# How a small helical binder meets a DUF4760 protein

The target here is a DUF4760 domain-containing protein from unclassified Streptomyces. The binder is a minibinder of 93 residues. Every structure below is a computed model, and every change in binding is a prediction, not a laboratory measurement.

Target sequence: MLPIVIELFRETREPEFSEAIAYIGTRLAIEHSPEHGYRRLPPEVLRRVSLFYDDVGKLVAHGVVDERLVIGSYGLNIVTMWDALAPYICRERALTTHAMSYFEDLAARAKARPMSAVHASIRLARCPPLPAAGP

Starting binder sequence: SKEKKALRISRKGLRELRRLIKNSPNKSREEIPSLMVDLSVGILLYIDLSSGEYRREAKKLARELLKIIKDYAKIQPNTRDIYDWFKSKFKKR

This is the structural model for those sequences.
């Protein structure tokens, strides 16, 4: 249990993984425009991120890891990445039925229970604000 | 203009998709779904970046693509997810 969770957190901090997330979030739509002739994108970047979230989705769906821990940590990224990757996952399903089903389930969970709702449900505290300057 | 270029490229892409489906529907099993996704994503972007007459033309191309994908899914049911995804995204526009 705990080693699996720690390994998940470590992977999301890997520079190559962070670069893939940033690429998908900022450059993917631009590079996949009519001006670029509907250019095909490198599948390895998309596949690595998709496979990571599919593996996390397996752990959540089978009860190995609490979904609140996952959504509370990654909820915004889960939804953002699913929305950006969904058309390419649909393409993959034309070849491999049910590809990324756990990633889809994880995204559905994260949409149904947003990260802010998870934080509220576990009473995630905030530091008090600094006192206002007098009077 | 960029909108005129996008329209021309999108029309050319749709013609190529129709040609592949007509001439090589089973031999182009990887190419056809890939082109469907490329066109779907690109036309949605074209809709979002266009206004006026060009936006109306982009939506017309989206409806044409929806019909092509829907009909093709009868032959290759595994492409139904592409249709469902694209339809849901187009309806919001």

How does the starting design sit? It lays helices 1, 2 and 4 against the target, while helix 3 stays out of the modelled interface. The target offers a helical surface running from D83 to L95, and loops that carry H32, S33, P34, E35, Y38 and R40.

Helix 2 of the binder lies in the middle. Its V37 rests on target P87, Y88 and R91, V41 also meets P87, and D38 hydrogen-bonds to target H32. Helix 1 reaches the loops, with A6 and I9 against P34 and S10 hydrogen-bonded to Y38. Helix 4 covers the area around C90 with D81, I82 and W85, and D81 also forms a salt bridge with target R93. This design is the first reference.

## I82→V

Is the interaction with the target likely to be reinforced by I82→V, a swap on helix 4? No, likely undermined: the mutant is predicted to bind worse than the reference, which stays in place. Binder I82 lies against target C90 and R91. Valine keeps the contact with C90 but loses the one with R91. Both side chains are greasy, so the likely difference is size: valine is shorter and covers less.

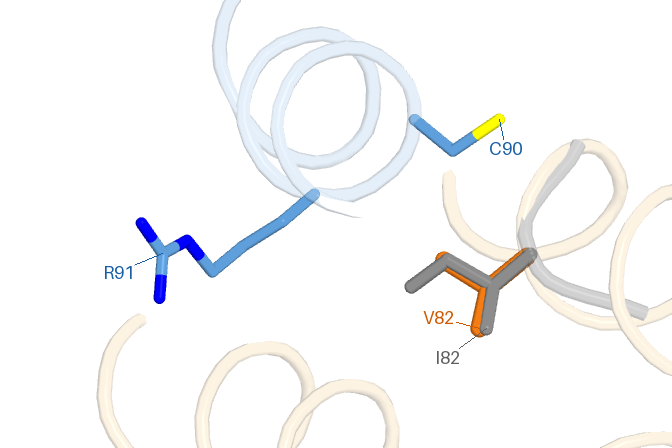
Close-up of I82→V beside target C90 and R91, with the old side chain gray, the new one orange and the target's residues blue. Each close-up shows one of several predicted models, with close polar atoms joined by dashes; the text counts only contacts that most of the models share.

## K2→Y + D38→E + I82→W

Is the K2→Y + D38→E + I82→W variant predicted to strengthen or weaken binding to the target? Predicted to weaken it, and by a large margin, so the reference is kept. In the reference, K2 at the start of helix 1 only grazes target E35, D38 on helix 2 hydrogen-bonds to H32 and touches Y38, and I82 covers C90 and R91. The model finds no dependable placement for the mutant, so its new contacts can't be read. Glutamate keeps the negative charge of D38 but is longer, while tryptophan is far bulkier than isoleucine. Which swap does the harm is not separable here.

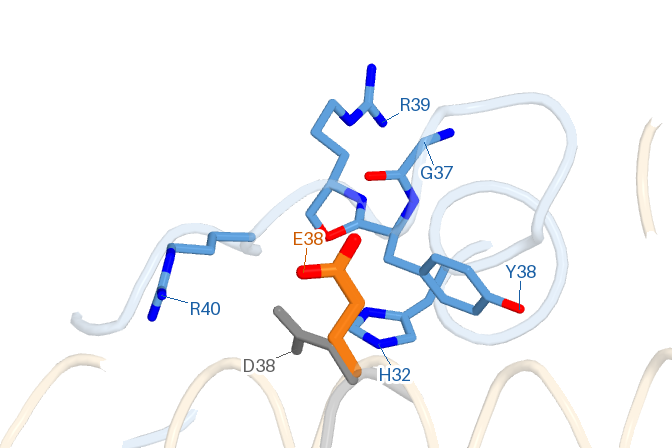
Close-up of D38→E, laid onto the earlier design's pose, near target H32, Y38 and R40.

## V37→I + G42→D + Y46→D

Does V37→I + G42→D + Y46→D favour binding or disfavour it? Disfavours it, strongly, by prediction; the reference stands. All three positions are on helix 2. V37 sits against target P87, Y88 and R91, G42 comes near H32, P34 and Y38, and Y46 lightly touches P34. The mutant's position on the target is too uncertain to interpret. The two new aspartates bring charge to places that had none, and one of them replaces an aromatic ring near a proline. That may matter, but the swaps came together and none can be blamed alone.

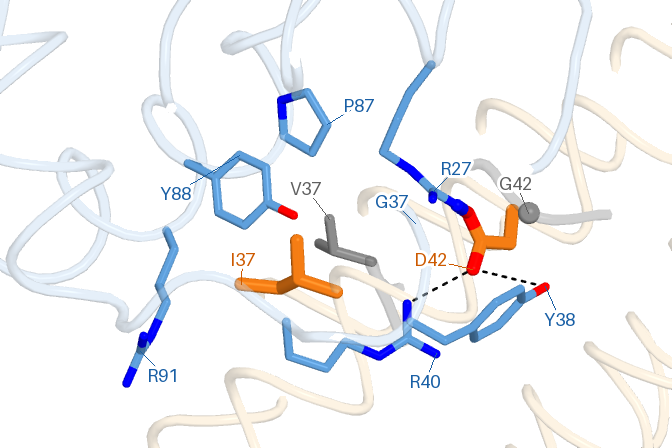
Close-up of V37→I and G42→D, with target Y38, P87, Y88 and R91 among the residues drawn.

## V41→W

What would you expect if V41→W were applied to the binder and then tested against the target? Expect much weaker binding, likely, and no change of reference. V41 is on helix 2, where its compact side chain rests on target P87. With tryptophan there, the model no longer settles on a reliable arrangement. This swap is alone, so the predicted loss belongs to it. The probable reason is bulk: tryptophan is much larger than valine, and this part of the interface seems to have little room for it.

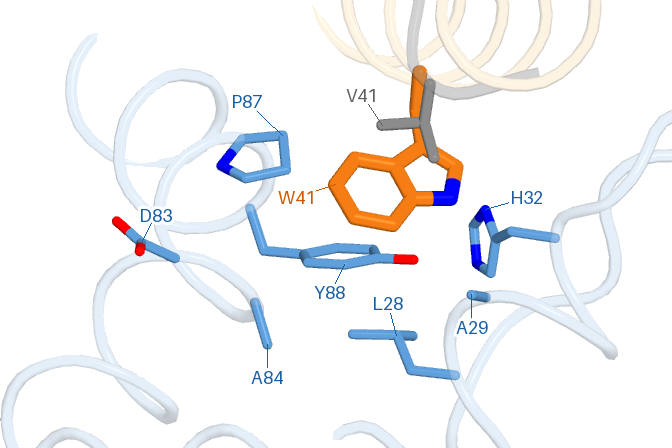
Close-up of V41→W, with target H32, D83, P87 and Y88 among the residues drawn.

## I82→Y

Does I82→Y do anything to binding at all? Yes, it weakens it, and by a lot, according to the prediction; the reference keeps its isoleucine. That isoleucine, on helix 4, covers target C90 and R91. Tyrosine in its place leaves the complex without a pose worth trusting. Valine, slightly smaller, was also predicted to be worse here, though less severely. Taken together, the position appears to suit a mid-sized aliphatic side chain, and a large ring is probably too much for it.

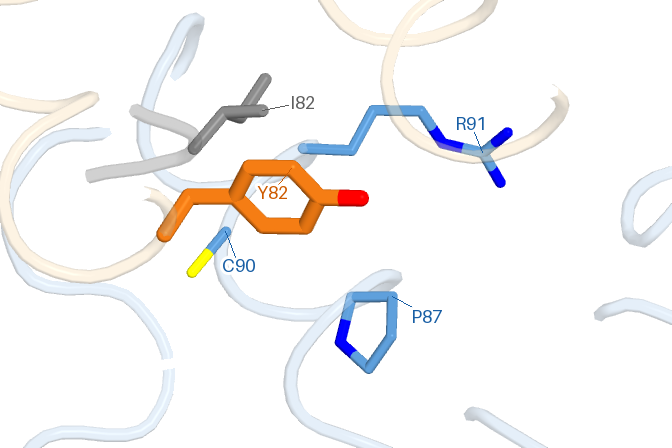
Close-up of I82→Y beside target P87, C90 and R91.

## D38→P

Is the interaction with the target likely to be reinforced by D38→P? No, likely undermined, and severely; the reference is unchanged. D38 is the helix 2 residue that hydrogen-bonds to target H32 and lies along H32 and Y38. The mutant has no well-determined pose. Proline carries neither charge nor a polar side chain, so it can't replace what the aspartate offers H32, and that is a likely part of the loss.

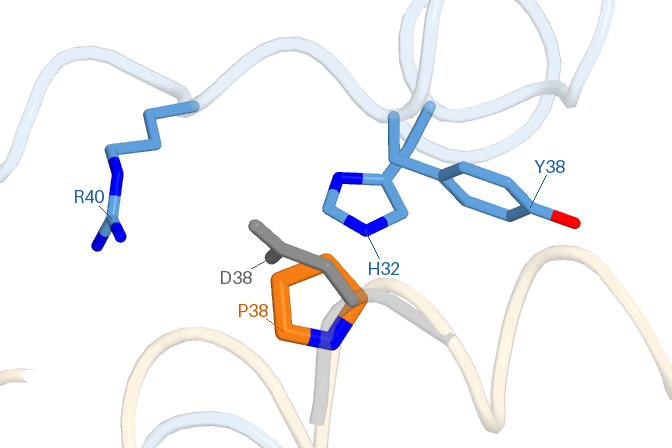
Close-up of D38→P, laid onto the earlier design's pose, near target H32, Y38 and R40.

## D81→W

Is the D81→W variant predicted to strengthen or weaken binding to the target? Predicted to weaken it, by a wide margin, so D81 stays in the reference. This aspartate on helix 4 touches target C90 and forms a salt bridge with R93. Once it is tryptophan, the model can't place the binder with any assurance. The swap trades a small acid for a large, uncharged aromatic, so added bulk and lost charge may both count. This mutant alone can't tell them apart.

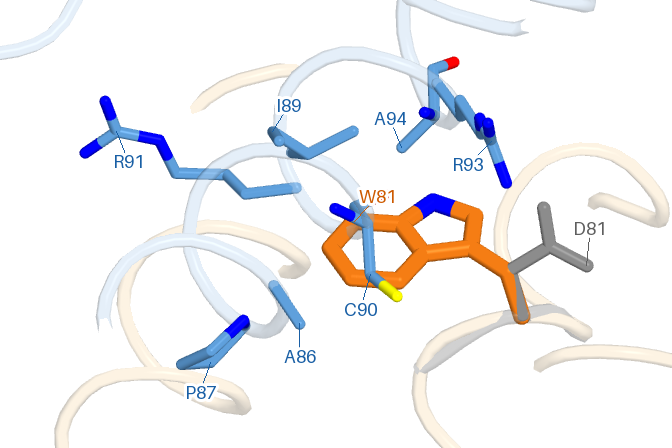
Close-up of D81→W, laid onto the earlier design's pose, with target C90, R93 and A94 among the residues drawn.

## N26→H + T79→S + D81→S

Does N26→H + T79→S + D81→S favour binding or disfavour it? Neither, it seems: predicted binding stays about the same, and the reference is not replaced. N26 is in a loop with no lasting contact to the target, before or after. T79, on helix 4, brushes target A94, and so does serine. The informative position is 81. Serine gives up the salt bridge with target R93, but its side chain hydrogen-bonds to the backbone of C90 and still rests on that residue. A small polar group may therefore be an adequate stand-in, which hints that bulk was the larger problem with tryptophan.

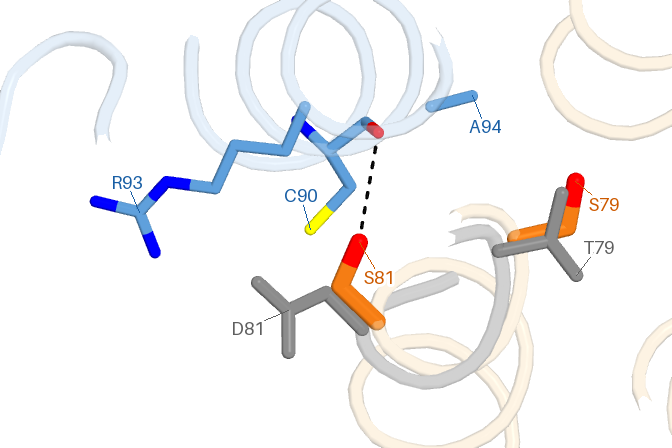
Close-up of D81→S and T79→S beside target C90, R93 and A94.

## S10→T + R29→A + E30→Q

What would you expect if S10→T + R29→A + E30→Q were applied to the binder and then tested against the target? Expect roughly unchanged binding, with the reference kept. On helix 1, threonine keeps the hydrogen bond that S10 makes to target Y38, as its hydroxyl group would allow. On helix 2, position 29 only skims L95 with either residue, and position 30 rests on L95 as glutamate or as glutamine. The modelled contacts are preserved throughout, in line with the flat result.

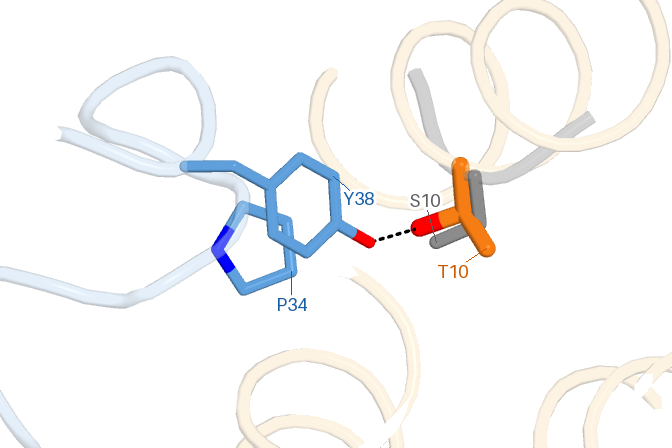
Close-up of S10→T beside target P34 and Y38.

## L39→A + G42→D + D81→E

Does L39→A + G42→D + D81→E do anything to binding at all? Yes, it weakens it, by prediction, and the reference holds. L39 on helix 2 rests on target Y38, G42 passes close to the same loops, and D81 on helix 4 pairs with R93. The mutant's pose is not firm enough to show what replaces these contacts. Alanine offers Y38 much less greasy surface than leucine, which could contribute. Glutamate keeps the charge at 81, but its effect is hidden among the other swaps.

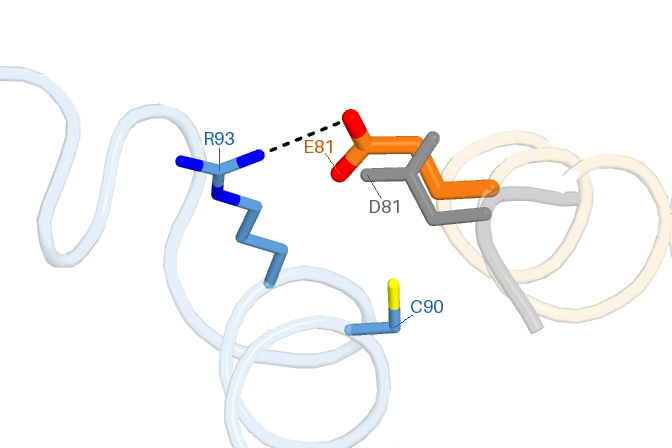
Close-up of D81→E beside target C90 and R93.

## P33→V

Is the interaction with the target likely to be reinforced by P33→V? Yes, likely reinforced: the mutant is predicted to bind better and becomes the new reference, so V33 is carried forward. Position 33 is on helix 2, where proline touches target A94. Valine reaches R91 and L95 as well. Nearby, the side chain of binder R29 now hydrogen-bonds to the backbone of A94 and lies on L95, while I82 lets go of R91. The likely reason is that valine's greasy side chain covers more of this surface.

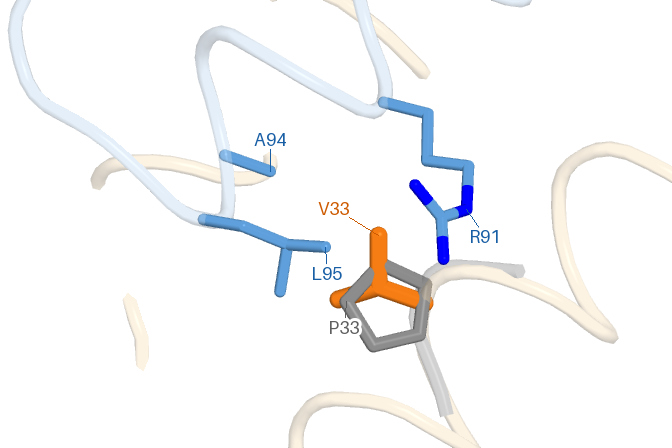
Close-up of P33→V beside target R91, A94 and L95.

## I9→M + E30→R + V37→P

Is the I9→M + E30→R + V37→P variant predicted to strengthen or weaken binding to the target? Predicted to weaken it, heavily, so the reference with V33 remains. I9 on helix 1 sits on target P34 and Y38, E30 on helix 2 rests on L95, and V37 covers P87, Y88 and R91. None of the replacements can be located with confidence. E30→R reverses a charge close to the positively charged R91, and V37→P puts a proline within a helix. Either could hurt, but the mutant doesn't say which does.

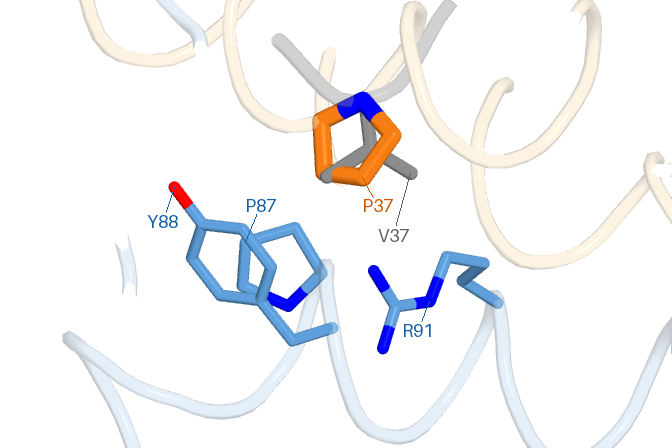
Close-up of V37→P beside target P87, Y88 and R91.

## I9→T

Does I9→T favour binding or disfavour it? Neither, it seems; the prediction is about level, and the reference keeps I9. Threonine still lies on target P34 and Y38, and its side chain adds a hydrogen bond to the backbone of P34. Elsewhere binder Y46 gains contact with P34, V41 loses H32, and K89 loses a salt bridge with D83. Gains and losses may roughly cancel. This edge of helix 1 seems to accept a polar side chain as readily as a greasy one.

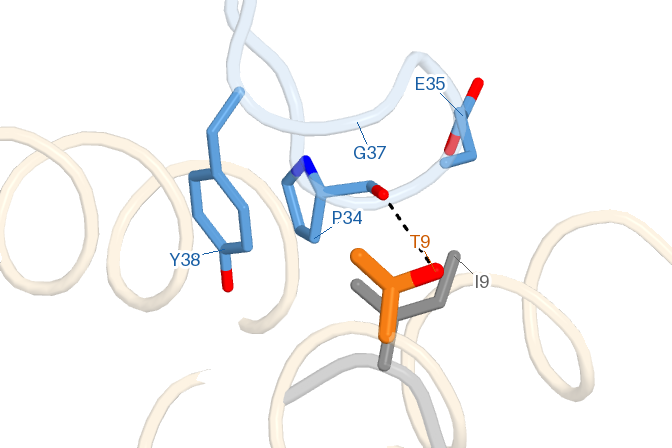
Close-up of I9→T, with target P34, E35 and Y38 among the residues drawn.

## S88→N

What would you expect if S88→N were applied to the binder and then tested against the target? Expect roughly unchanged binding, and the same reference as before. Position 88, near the end of helix 4, has no lasting contact with the target as serine or as asparagine. The one noted change is that neighbouring K89 loses its salt bridge with target D83. Since the prediction barely responds, that bridge is probably not a major support.

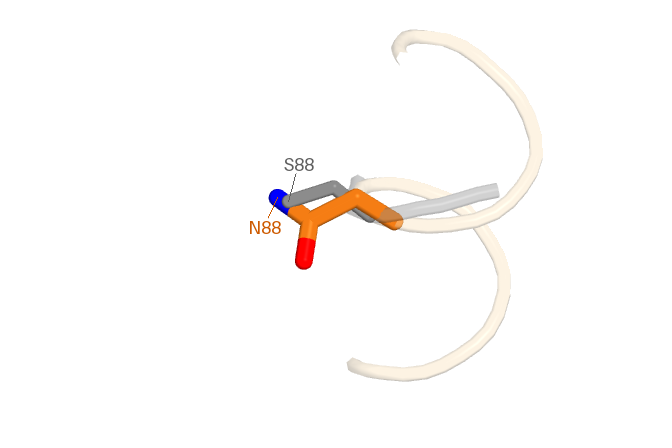
Close-up of S88→N, with no target residue close enough to be drawn.

## K2→S + S10→A + D81→A

Does K2→S + S10→A + D81→A do anything to binding at all? Yes, it weakens it, by prediction, and the reference is retained. On helix 1, K2 rests on target E35, where serine hardly reaches, and S10 gives up its hydrogen bond to Y38 on becoming alanine. On helix 4, alanine at 81 still touches C90 and R93 but can't form the salt bridge. Some contacts appear elsewhere, including T79 and I82 on A94. The common thread is lost polarity or charge, a plausible cause, though no single swap can be singled out.

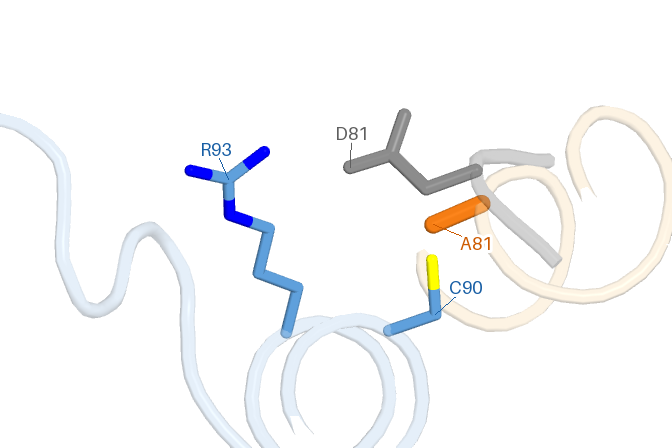
Close-up of D81→A beside target C90 and R93.

## A6→I + I9→T + A58→F

Is the interaction with the target likely to be reinforced by A6→I + I9→T + A58→F? Yes, likely reinforced, and by a large margin: this mutant becomes the reference, carrying all three swaps along with V33. On helix 1, I6 rests on target P34 as A6 did, with a larger greasy side chain, while T9 has no lasting contact. F58 is on helix 3, away from the target.

Around them, K2 forms a salt bridge with E35, the backbone of D38 hydrogen-bonds to Y38, and Y46 meets P34. Contacts from S10 and L39 to Y38, and from L45 to S33, disappear. I9→T alone was neutral, so it probably isn't the whole story. The contacts don't settle how A6→I and A58→F share the gain.

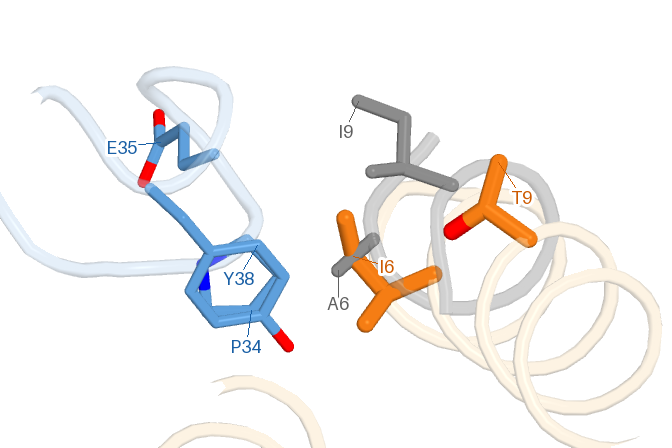
Close-up of A6→I and I9→T beside target P34, E35 and Y38.

## S34→E + N78→W + W85→L

Is the S34→E + N78→W + W85→L variant predicted to strengthen or weaken binding to the target? Predicted to weaken it, drastically, so the reference survives. There, S34 on helix 2 hydrogen-bonds to target R91, N78 on helix 4 rests on A94, and W85 on helix 4 covers P87 and C90. The mutant yields no pose clear enough to trace these contacts. It enlarges two small polar positions and removes a broad aromatic one, any of which might be costly, but the swaps are not separated.

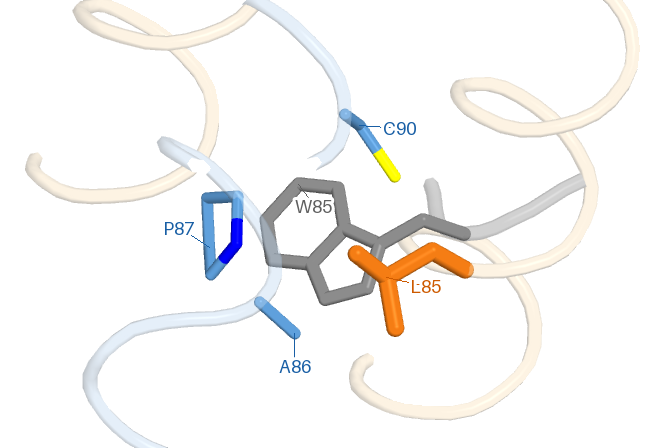
Close-up of W85→L beside target A86, P87 and C90.

## The design that remains

The last reference is the overall best, predicted to bind far better than the starting design. It carries A6→I, I9→T, P33→V and A58→F.

Final binder sequence: SKEKKILRTSRKGLRELRRLIKNSPNKSREEIVSLMVDLSVGILLYIDLSSGEYRREFKKLARELLKIIKDYAKIQPNTRDIYDWFKSKFKKR

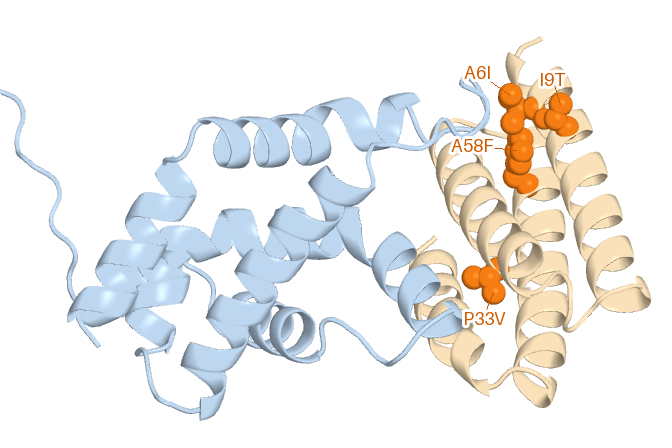
The whole final complex, with the target pale blue, the binder pale orange, and the side chains that differ from the start shown as orange spheres.

## What does this target want from a binder?

The predictions favor a compact, greasy centre. On helix 2, V33 covers target R91, A94 and L95, V37 covers P87, Y88 and R91, and V41 meets H32 and P87. Valine beats proline at 33, and tryptophan is to be avoided at 41. Changes at 37 fared badly, but only in company.

On helix 4, position 82 favors isoleucine over valine, and tyrosine is far worse. W85 spans P87 and C90 and is best kept, though its replacement was never tried alone.

Around that centre, polar and charged groups suit the target's own. D38 serves H32, Y38 and R40, and proline there is strongly disfavored. At 81 the predictions favor a small polar residue near C90 and R93: aspartate works, serine seems tolerated, and tryptophan is to be avoided. In the final model K2 pairs with E35, E30 with R91, and S34 also bonds to R91, so these are reasonable to keep, although no swap tests any of them alone.

The edge of helix 1 is more forgiving. Position 9 accepts threonine, and isoleucine at 6 against P34 belongs to the best design, its own share of the gain unproven. F58 is a reminder that a residue far from the target may matter too, perhaps through the binder's own fold.